A binder for this site on the Hpt domain-containing protein from Rhodobacterales had to cope with a largely helical surface of mixed chemistry. Histidines and neutral polar side chains lay among hydrophobic residues and charges of both signs. The problem was to cover the greasy parts without burying polar groups that had no partner.

Target sequence: MEQGVDTSGAAKLEAGFAKLRERFVEGLEEREEEFLNLLEVLNDPAQTEASADGIRAHAHKLHGLSGTLGYARLGSLAAQLEHHIDLILAGPRPLETGFLTELLDALLDEIQNILDDA

Starting nanobody (VHH): QVQLQESGGGLVQAGGSLRLSCAASGSSISTDTIGWYRQAPGKQRELVAVILVDRIAYADSVKGRFTISRDNAKNTVYLQMDSLRPEDTAVYYCNAIGPDPSSHEYWGQGTQVTVSS

This is the structural model for those sequences.
Amino acid sequence: MEQGVDTSGAAKLEAGFAKLRERFVEGLEEREEEFLNLLEVLNDPAQTEASADGIRAHAHKLHGLSGTLGYARLGSLAAQLEHHIDLILAGPRPLETGFLTELLDALLDEIQNILDDA
Amino acid sequence: QVQLQESGGGLVQAGGSLRLSCAASGSSISTDTIGWYRQAPGKQRELVAVILVDRIAYADSVKGRFTISRDNAKNTVYLQMDSLRPEDTAVYYCNAIGPDPSSHEYWGQGTQVTVSS
């Protein structure tokens, strides 16, 4: 185990963040696929609530990662999506999914923009 | 530490228009997702419009009638409400949600919109 404080740490810190961003972007295709699979069944009445909760959980995780790594637009969209789903899950049935779908579409477009720039 | 202040509510006849403002102070909201929500008496708060930079979405109930916009120089978001209906009667709130996982969402105090038939 390496001992001590590295006083050239700014360069190492930036290299470390760059690697974390690279791994995050590499994982976005899988996240995009997970969202699309959930969207596919969102309007099936038997699956709507489970799908919405799954989308919420993935949005929560994405919010947790995005801002720290510098993907502000993605993080903010994920947070609004999570918040909206929390509200509708606490509300009456049947679930209104139109706005959820529009927010998720916006999130997926932002994921694709990031992937296109990589 | 963002503080949000809504204004522009009031009493208006059905078919009329109002323009709501959500002015932010403390910090820039230029990278935040800004939402307009409304809450009628005895009902749950619902999202009606959202803006993130140049990306906009609306609830079906307000599409074609409401327009959200942002003026980053004034650190303010607007909701233009046209063709108002009695069912649009509610307290309207704006919120701001930033990208930082530790950020708290910020809410304004709300502004009353009352649409008379």
């Amino acid at each position: 185990m390496e001992q001590g404080v590295d006083t050239s740490g700014a360069a190492k810190l930036e290299a470390g963040f760059a690697k974390l961003r690279e791994r995050f972007v590499e994982g976005l295709e899988e996240r995009e696929e997970e969202f699309l699979n959930l969207l596919e069944v969102l309007n099936d009445p038997a699956q709507t609530e489970a799908s919405a909760d799954g989308i919420r959980a993935h949005a929560h995780k994405l919010h947790g990662l995005s801002g720290t790594l510098g993907y502000a637009r993605l993080g903010s969209l994920a947070a609004q999506l999570e918040h909206h789903i929390d509200l509708i899950l606490a509300g009456p049935r049947p679930l209104e999914t139109g706005f959820l779908t529009e927010l998720l579409d916006a999130l997926l477009d932002e994921i694709q923009n990031i992937l296109d720039d990589a | 530490q963002v503080q949000l202040q809504e204004s522009g509510g009031g009493l208006v006849q059905a078919g009329g228009s109002l323009r709501l403002s959500c002015a932010a102070s403390g910090s820039s909201i230029s990278t935040d997702t800004i939402g307009w929500y409304r809450q009628a008496p005895g009902k749950q708060r619902e999202l009606v419009a959202v803006i993130l930079v140049d990306r906009i979405a609306y609830a079906d109930s307000v599409k074609g009638r409401f327009t959200i916009s942002r003026d980053n120089a004034k650190n303010t978001v607007y909701l233009q409400m046209d063709s108002l209906r009695p069912e649009d009667t509610a307290v309207y709130y704006c919120n701001a949600i930033g990208p930082d996982p530790s950020s708290h969402e910020y809410w304004g105090q709300g502004t009353q919109v009352t649409v008379s038939s």

Numbering runs sequentially along each chain rather than by an antibody scheme. All structures and binding outcomes came from a prediction model's reading of the interface, not from measurement. A script chose the edits, always in the nanobody, and each design was compared with the working design, the best so far, which was initially the starting sequence.

## Design 1: R55S + A59R

In CDR2, R55 formed a salt bridge with target D109 and lay against target A106, while A59 touched target F99. Computed binding went down, and the edits were dropped. The complex could not be placed with confidence, so new contacts were unknown. Serine cannot keep the salt bridge, and arginine would put a bulky charge beside an aromatic ring; either could have been responsible.

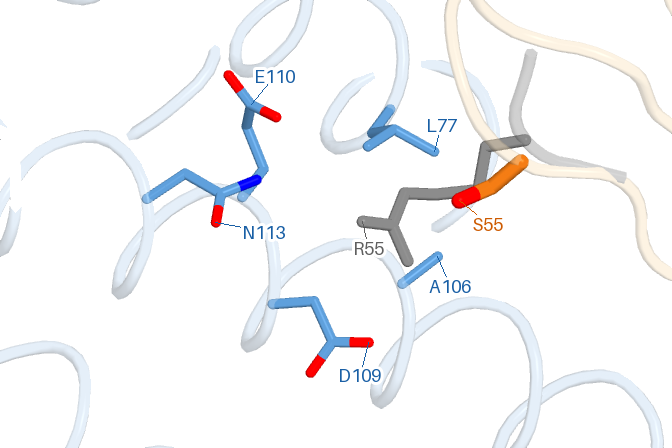
R55S laid onto the earlier pose near target A106 and D109, with the old side chain gray, the new one orange and target residues blue. Dashes in these pictures mark polar contacts in a single prediction; the text counts only contacts that most of the models share.

## Design 2: L52I + D100N

L52 in CDR2 rested on target R73 and L77, and D100 in CDR3 only grazed target H63. The pair was computed to be unfavorable and was not kept. No reliable pose emerged. Both edits are conservative, but isoleucine branches closer to the backbone and may have fitted less well, while asparagine removed a charge.

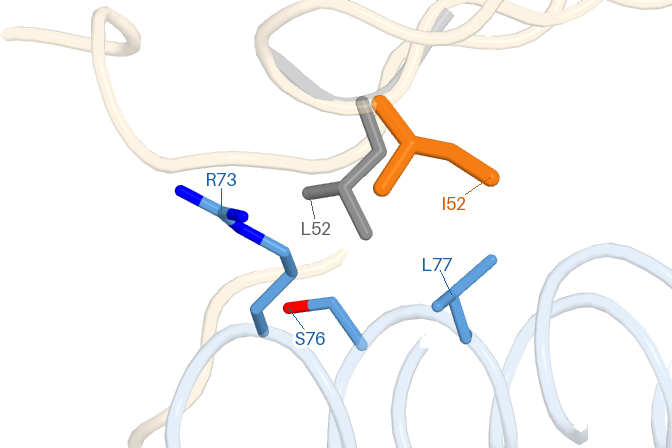
L52I beside target R73, S76 and L77.

## Design 3: D32S + E105Q

D32 in CDR1 brushed target S76, and E105 in CDR3 hydrogen-bonded to target H83. Predicted binding was weaker, so the working design stayed. The binding mode became uncertain. Glutamine can still hydrogen-bond, but perhaps suited the histidine less well; its effect could not be separated from that of D32S.

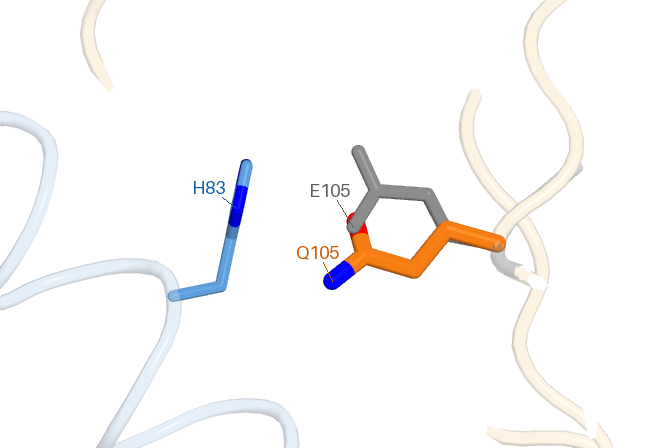
E105Q next to target H83.

## Design 4: T33N + V53D + A57V

T33 in CDR1 hydrogen-bonded to the backbone of target S76 and L77, and its own backbone bonded to target Q80. In CDR2, V53 lay against target R73 and A57 against target F99. Computed binding fell, and the set was discarded. Although aspartate near arginine looks attractive, there was no trustworthy pose to show a salt bridge, and no single edit could be blamed.

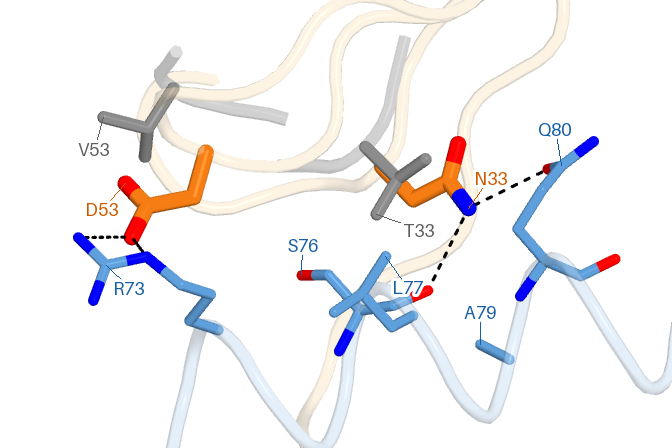
T33N and V53D with target R73, S76, L77 and Q80.

## Design 5: T31F + P99T

The backbone of T31 in CDR1 hydrogen-bonded to target S76, and P99 in CDR3 sat on target A72. These edits were computed to be unfavorable and were left behind. The model found no convincing placement. Threonine may have loosened a loop that proline held in shape, or phenylalanine may have been too large.

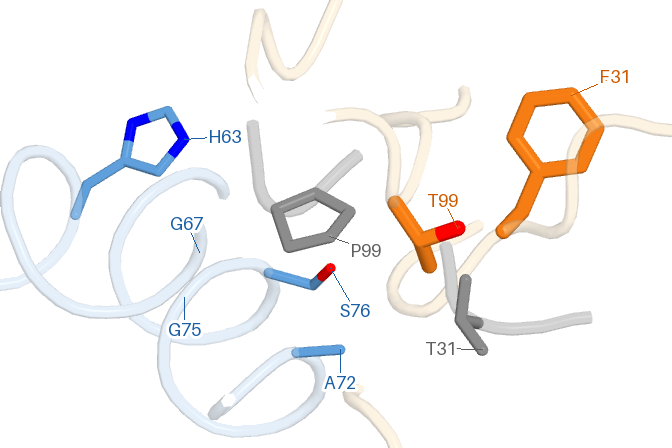
P99T and T31F, overlaid on the earlier pose near target A72 and S76.

## Design 6: P101W

P101 in CDR3 lay against target G64. With this single edit, predicted binding weakened, and proline was retained. The pose was too uncertain to read. A helix glycine lets a partner approach closely, so a compact ring probably suited this spot better than a large indole.

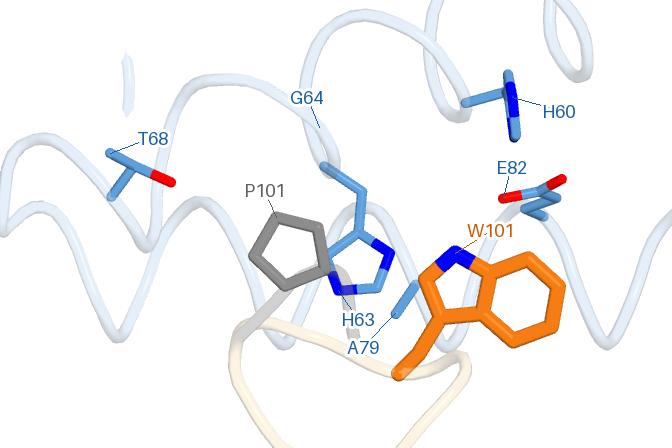
P101W superimposed on the earlier pose near target H63, G64 and T68.

## Design 7: I34Y + A59V + P101H

I34, at the end of CDR1, had marginal contact with target Q80; A59 touched target F99 and P101 touched target G64. Computed binding went down, leaving the working design unchanged. No dependable complex was predicted. All three side chains grew, making crowding plausible, and this agreed with the earlier losses involving larger residues at binder positions 59 and 101.

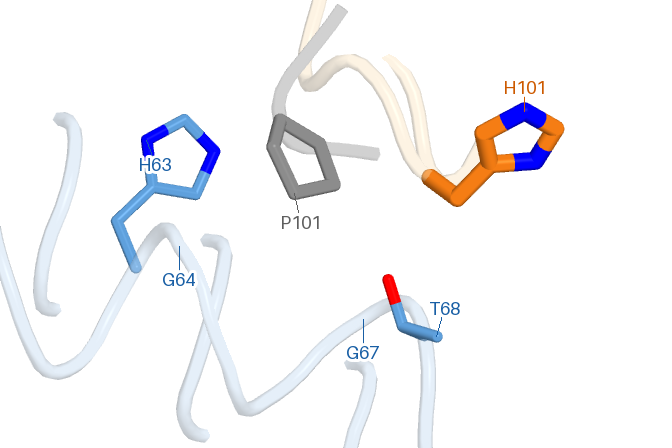
P101H placed on the earlier pose beside target H63, G64 and G67.

## Design 8: I97M + G98P + P99D

In CDR3, I97 covered target A79, Q80 and H83, the G98 backbone hydrogen-bonded to target H63, and P99 met target A72. Predicted binding was weaker, and none of the edits was kept. The docking was unresolved. Shifting a proline by one position may have reshaped the loop, and aspartate would be a poor partner for the target's alanine.

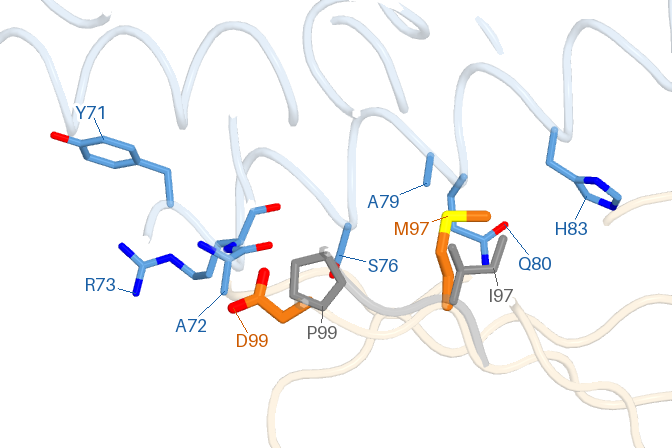
I97M and P99D on the earlier pose, with target A72, A79, Q80 and H83.

## Design 9: L52G + A57L + P99A

L52 contacted target R73 and L77, A57 contacted target F99, and P99 contacted target A72. The combination was computed to be unfavorable and was set aside. Its pose could not be trusted. Glycine removed a hydrophobic side chain and alanine removed a loop restraint, either of which could have outweighed any contribution from the new leucine.

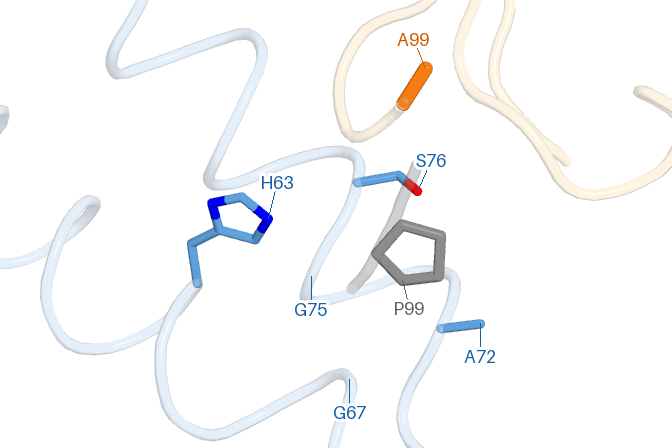
P99A overlaid on the earlier pose near target G67, A72 and G75.

## Design 10: D32A + G98A

D32 had only a glancing contact with target S76, whereas G98 made its backbone hydrogen bond to target H63. Computed binding dropped, so the pair was not adopted. The model settled on no clear arrangement, and this design alone could not show which alanine mattered.

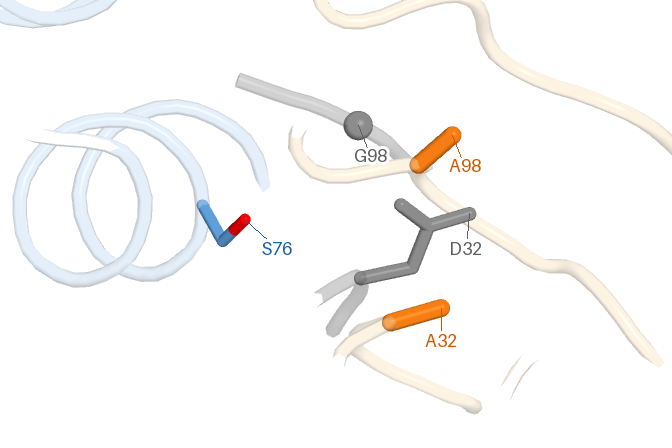
G98A and D32A with target S76.

## Design 11: N95H + I97Q + E105Q

In CDR3, N95 hydrogen-bonded to target Q80, I97 lay across target A79, Q80 and H83, and E105 hydrogen-bonded to that histidine. Predicted binding weakened, and the working design stood. No credible pose was available. Making binder position 97 polar may have cost packing on the helix, though E105Q had also appeared in an earlier loss.

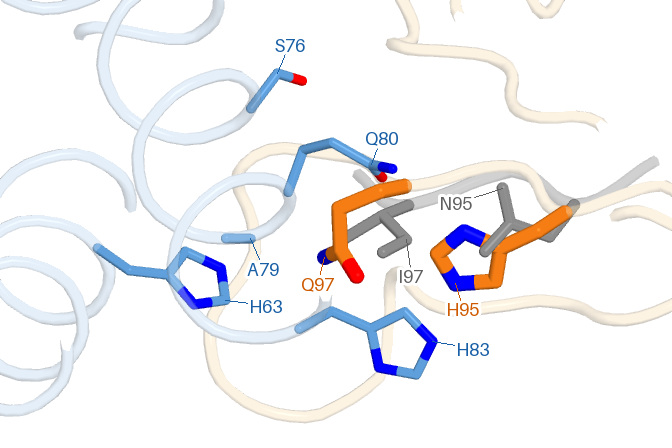
I97Q and N95H near target A79, Q80 and H83.

## Design 12: G98A

This edit added just a methyl group to G98, whose backbone bonded to target H63. It was computed to be unfavorable and was dropped. The pose was again uncertain. Alanine may have disturbed the loop shape that supported that bond in this working design. G98A alone could therefore account for the loss in design 10, which left D32A unjudged.

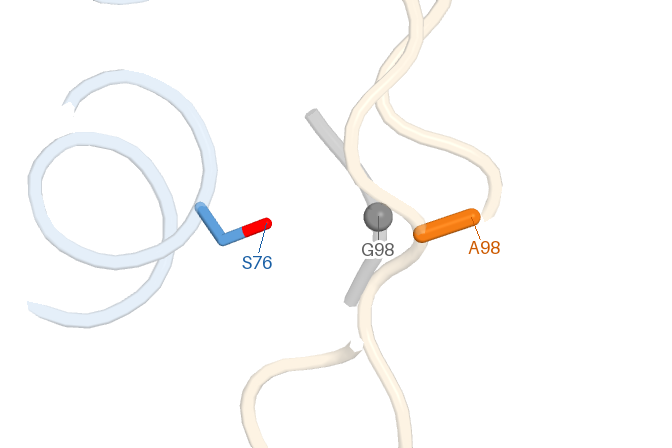
G98A beside target S76.

## Design 13: T33N + E105M

T33 bonded to the backbone of target S76 and L77 and also engaged target Q80; E105 hydrogen-bonded to target H83. Computed binding went up sharply, and this became the working design.

N33 kept a hydrogen bond to the target S76 backbone but let go of target L77 and Q80, while M105 packed against target H83. Elsewhere, binder L52 traded target R73 for L103, and binder A57 reached target E102. Binder N95 lost its bond to target Q80, and binder D60 was no longer close to the like charge of target E102. Methionine may have covered the histidine ring without the cost of burying a carboxylate. Neither edit was tested alone, however, and T33N had been part of a loss in design 4.

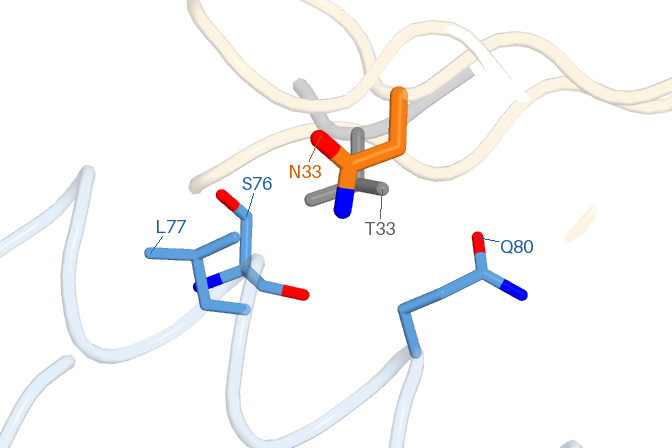
T33N with target S76, L77 and Q80.

## Design 14: Y58F + M105N

Y58 in CDR2 skimmed target F99, and M105 lay against target H83. Predicted binding was much weaker, and both edits were rejected. The complex lost its well-defined pose. A short polar amide probably could not replace methionine's cover of the histidine, although removing the tyrosine hydroxyl may have contributed.

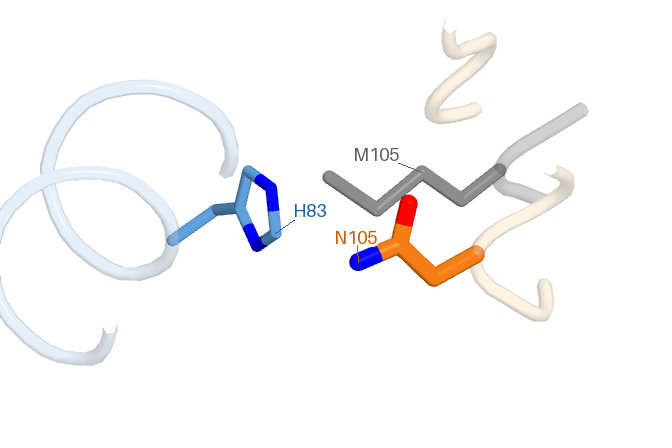
M105N next to target H83.

## Design 15: D32A

By now D32 made no persistent contact with the target. Computed binding went up, and the edit was carried forward.

A32 made no lasting contact either, but CDR3 shifted. Binder I97 reached target S76, the binder S102 backbone bonded to target H63, and binder S103 bonded to the target S76 backbone, while binder P99 left target A72. The gain seemed indirect, perhaps because removing a carboxylate let the neighboring loop settle differently.

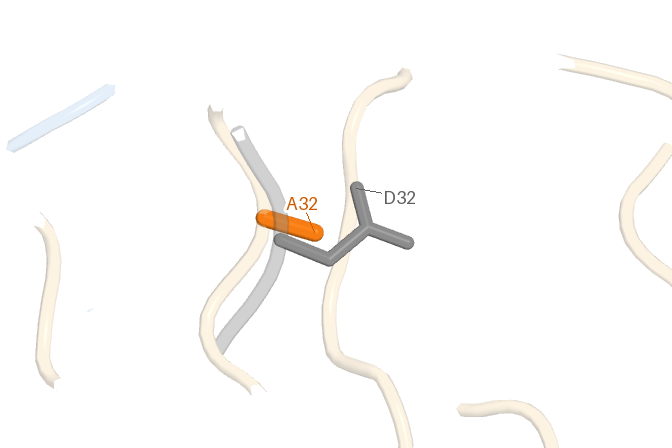
D32A, with no target residue close enough to be drawn.

## Design 16: A57V

A57 touched target F99 and E102. Predicted binding was essentially unchanged, so the working design kept alanine. Valine met the same residues, and framework residue Q44 moved its hydrogen bond from the backbone of target A90 to that of L87. There was apparently room for valine, but it reached no new partner.

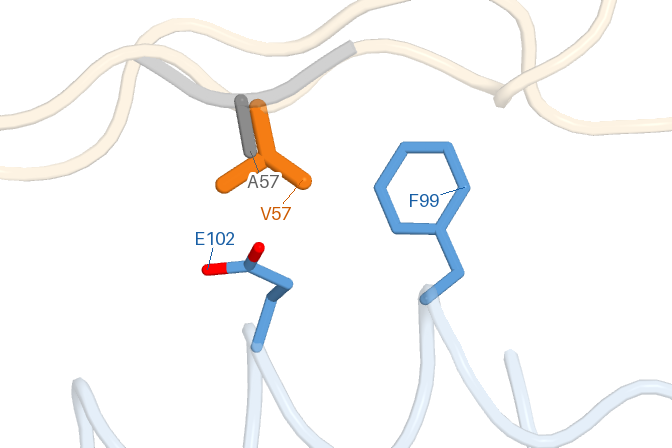
A57V against target F99 and E102.

## Design 17: S102Y

S102 in CDR3 hydrogen-bonded through its backbone to target H63. The edit was computed to be about neutral and was not retained. Y102 made the same bond and added no contact. A backbone interaction can survive a change of side chain, which likely explained the tolerance.

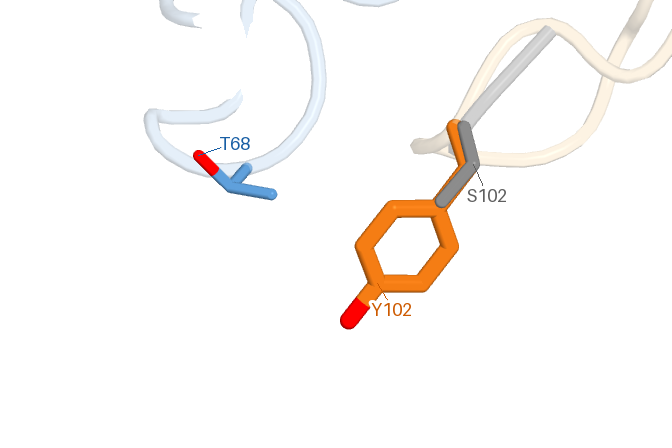
S102Y near target T68.

## Design 18: I34V + I56A + A57V

Neither I34 nor I56 in CDR2 touched the target consistently, while A57 lay on target F99 and E102. Predicted binding was stronger, and all three edits entered the working design.

V34 and A56 stayed out of steady contact, and V57 kept alanine's partners. Framework residue L47 gained packing on target H84, while binder L52 lost target Q80 and L103. Since A57V alone had been neutral, the gain probably needed one or both of the smaller side chains, perhaps through loop seating. The contacts did not clearly explain it.

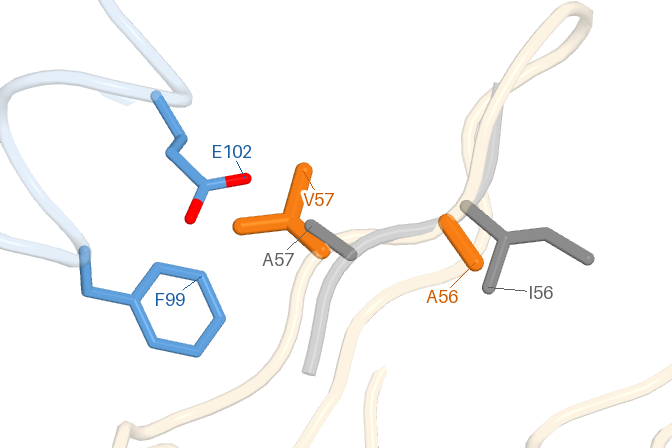
A57V and I56A with target F99 and E102.

## Design 19: V57I + G98V

V57 rested on target F99 and E102, and G98 no longer had a stable target contact. Together the edits were computed to be favorable, and they were kept.

I57 extended to target L103 while holding its earlier contacts, and V98 just brushed target S76. Binder P99 returned to target A72, and binder S103 hydrogen-bonded to target H63. Isoleucine plausibly filled more of the hydrophobic patch, but the credit could not be divided. Binder position 98 may have accepted a side chain here, unlike in design 12, because its backbone bond to target H63 had already gone.

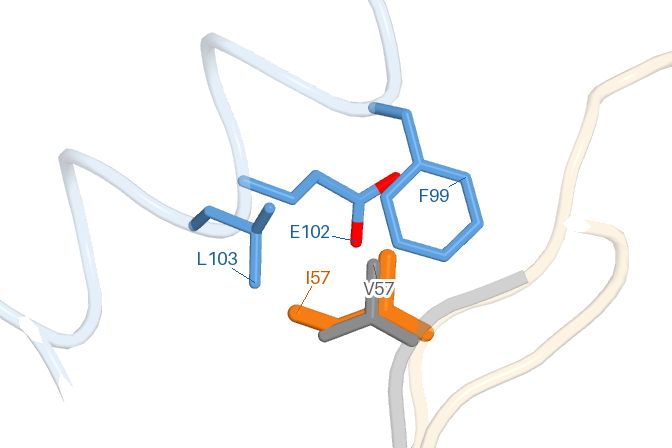
V57I against target F99, E102 and L103.

## What the predictions favored

Design 19 was the best overall, with a confidently modelled interface and far stronger predicted binding than the start. It carried D32A + T33N + I34V + I56A + A57I + G98V + E105M.

Final sequence: QVQLQESGGGLVQAGGSLRLSCAASGSSISTANVGWYRQAPGKQRELVAVILVDRAIYADSVKGRFTISRDNAKNTVYLQMDSLRPEDTAVYYCNAIVPDPSSHMYWGQGTQVTVSS

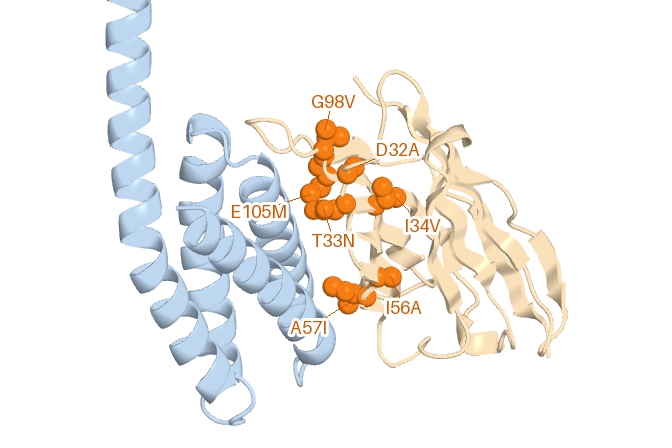
The whole final complex, with the target pale blue, the binder pale orange and side chains that differ from the start as orange spheres.

The predictions favored hydrophobic cover over much of this site. Binder L47, V50, I57 and A59 gathered around target F99, with I57 also reaching target L103. Binder M105 and Y37 lay on target H83, L52 on target L77, I97 along target S76, A79 and Q80, and P99 on target A72.

Polar side chains served at specific points. Binder N33 and Q44 bonded to the backbone of target S76 and A90, and binder S103 to target H63. Salt bridges joined binder D54, R55 and K63 to target R73, D109 and E102, respectively, although binder D60 remained near the like charge of target E96. Away from direct contact, the predictions favored alanine at binder position 32 and, less certainly, smaller residues at 34 and 56.

The predictions argued against a bulky residue at binder position 101. On weaker evidence from combined edits, they also disfavored enlarging A59, replacing L52, R55, I97 or P99, and putting a polar amide at 105. Position 98 depended on its surroundings, so a side chain there was best judged against the loop as it then lay.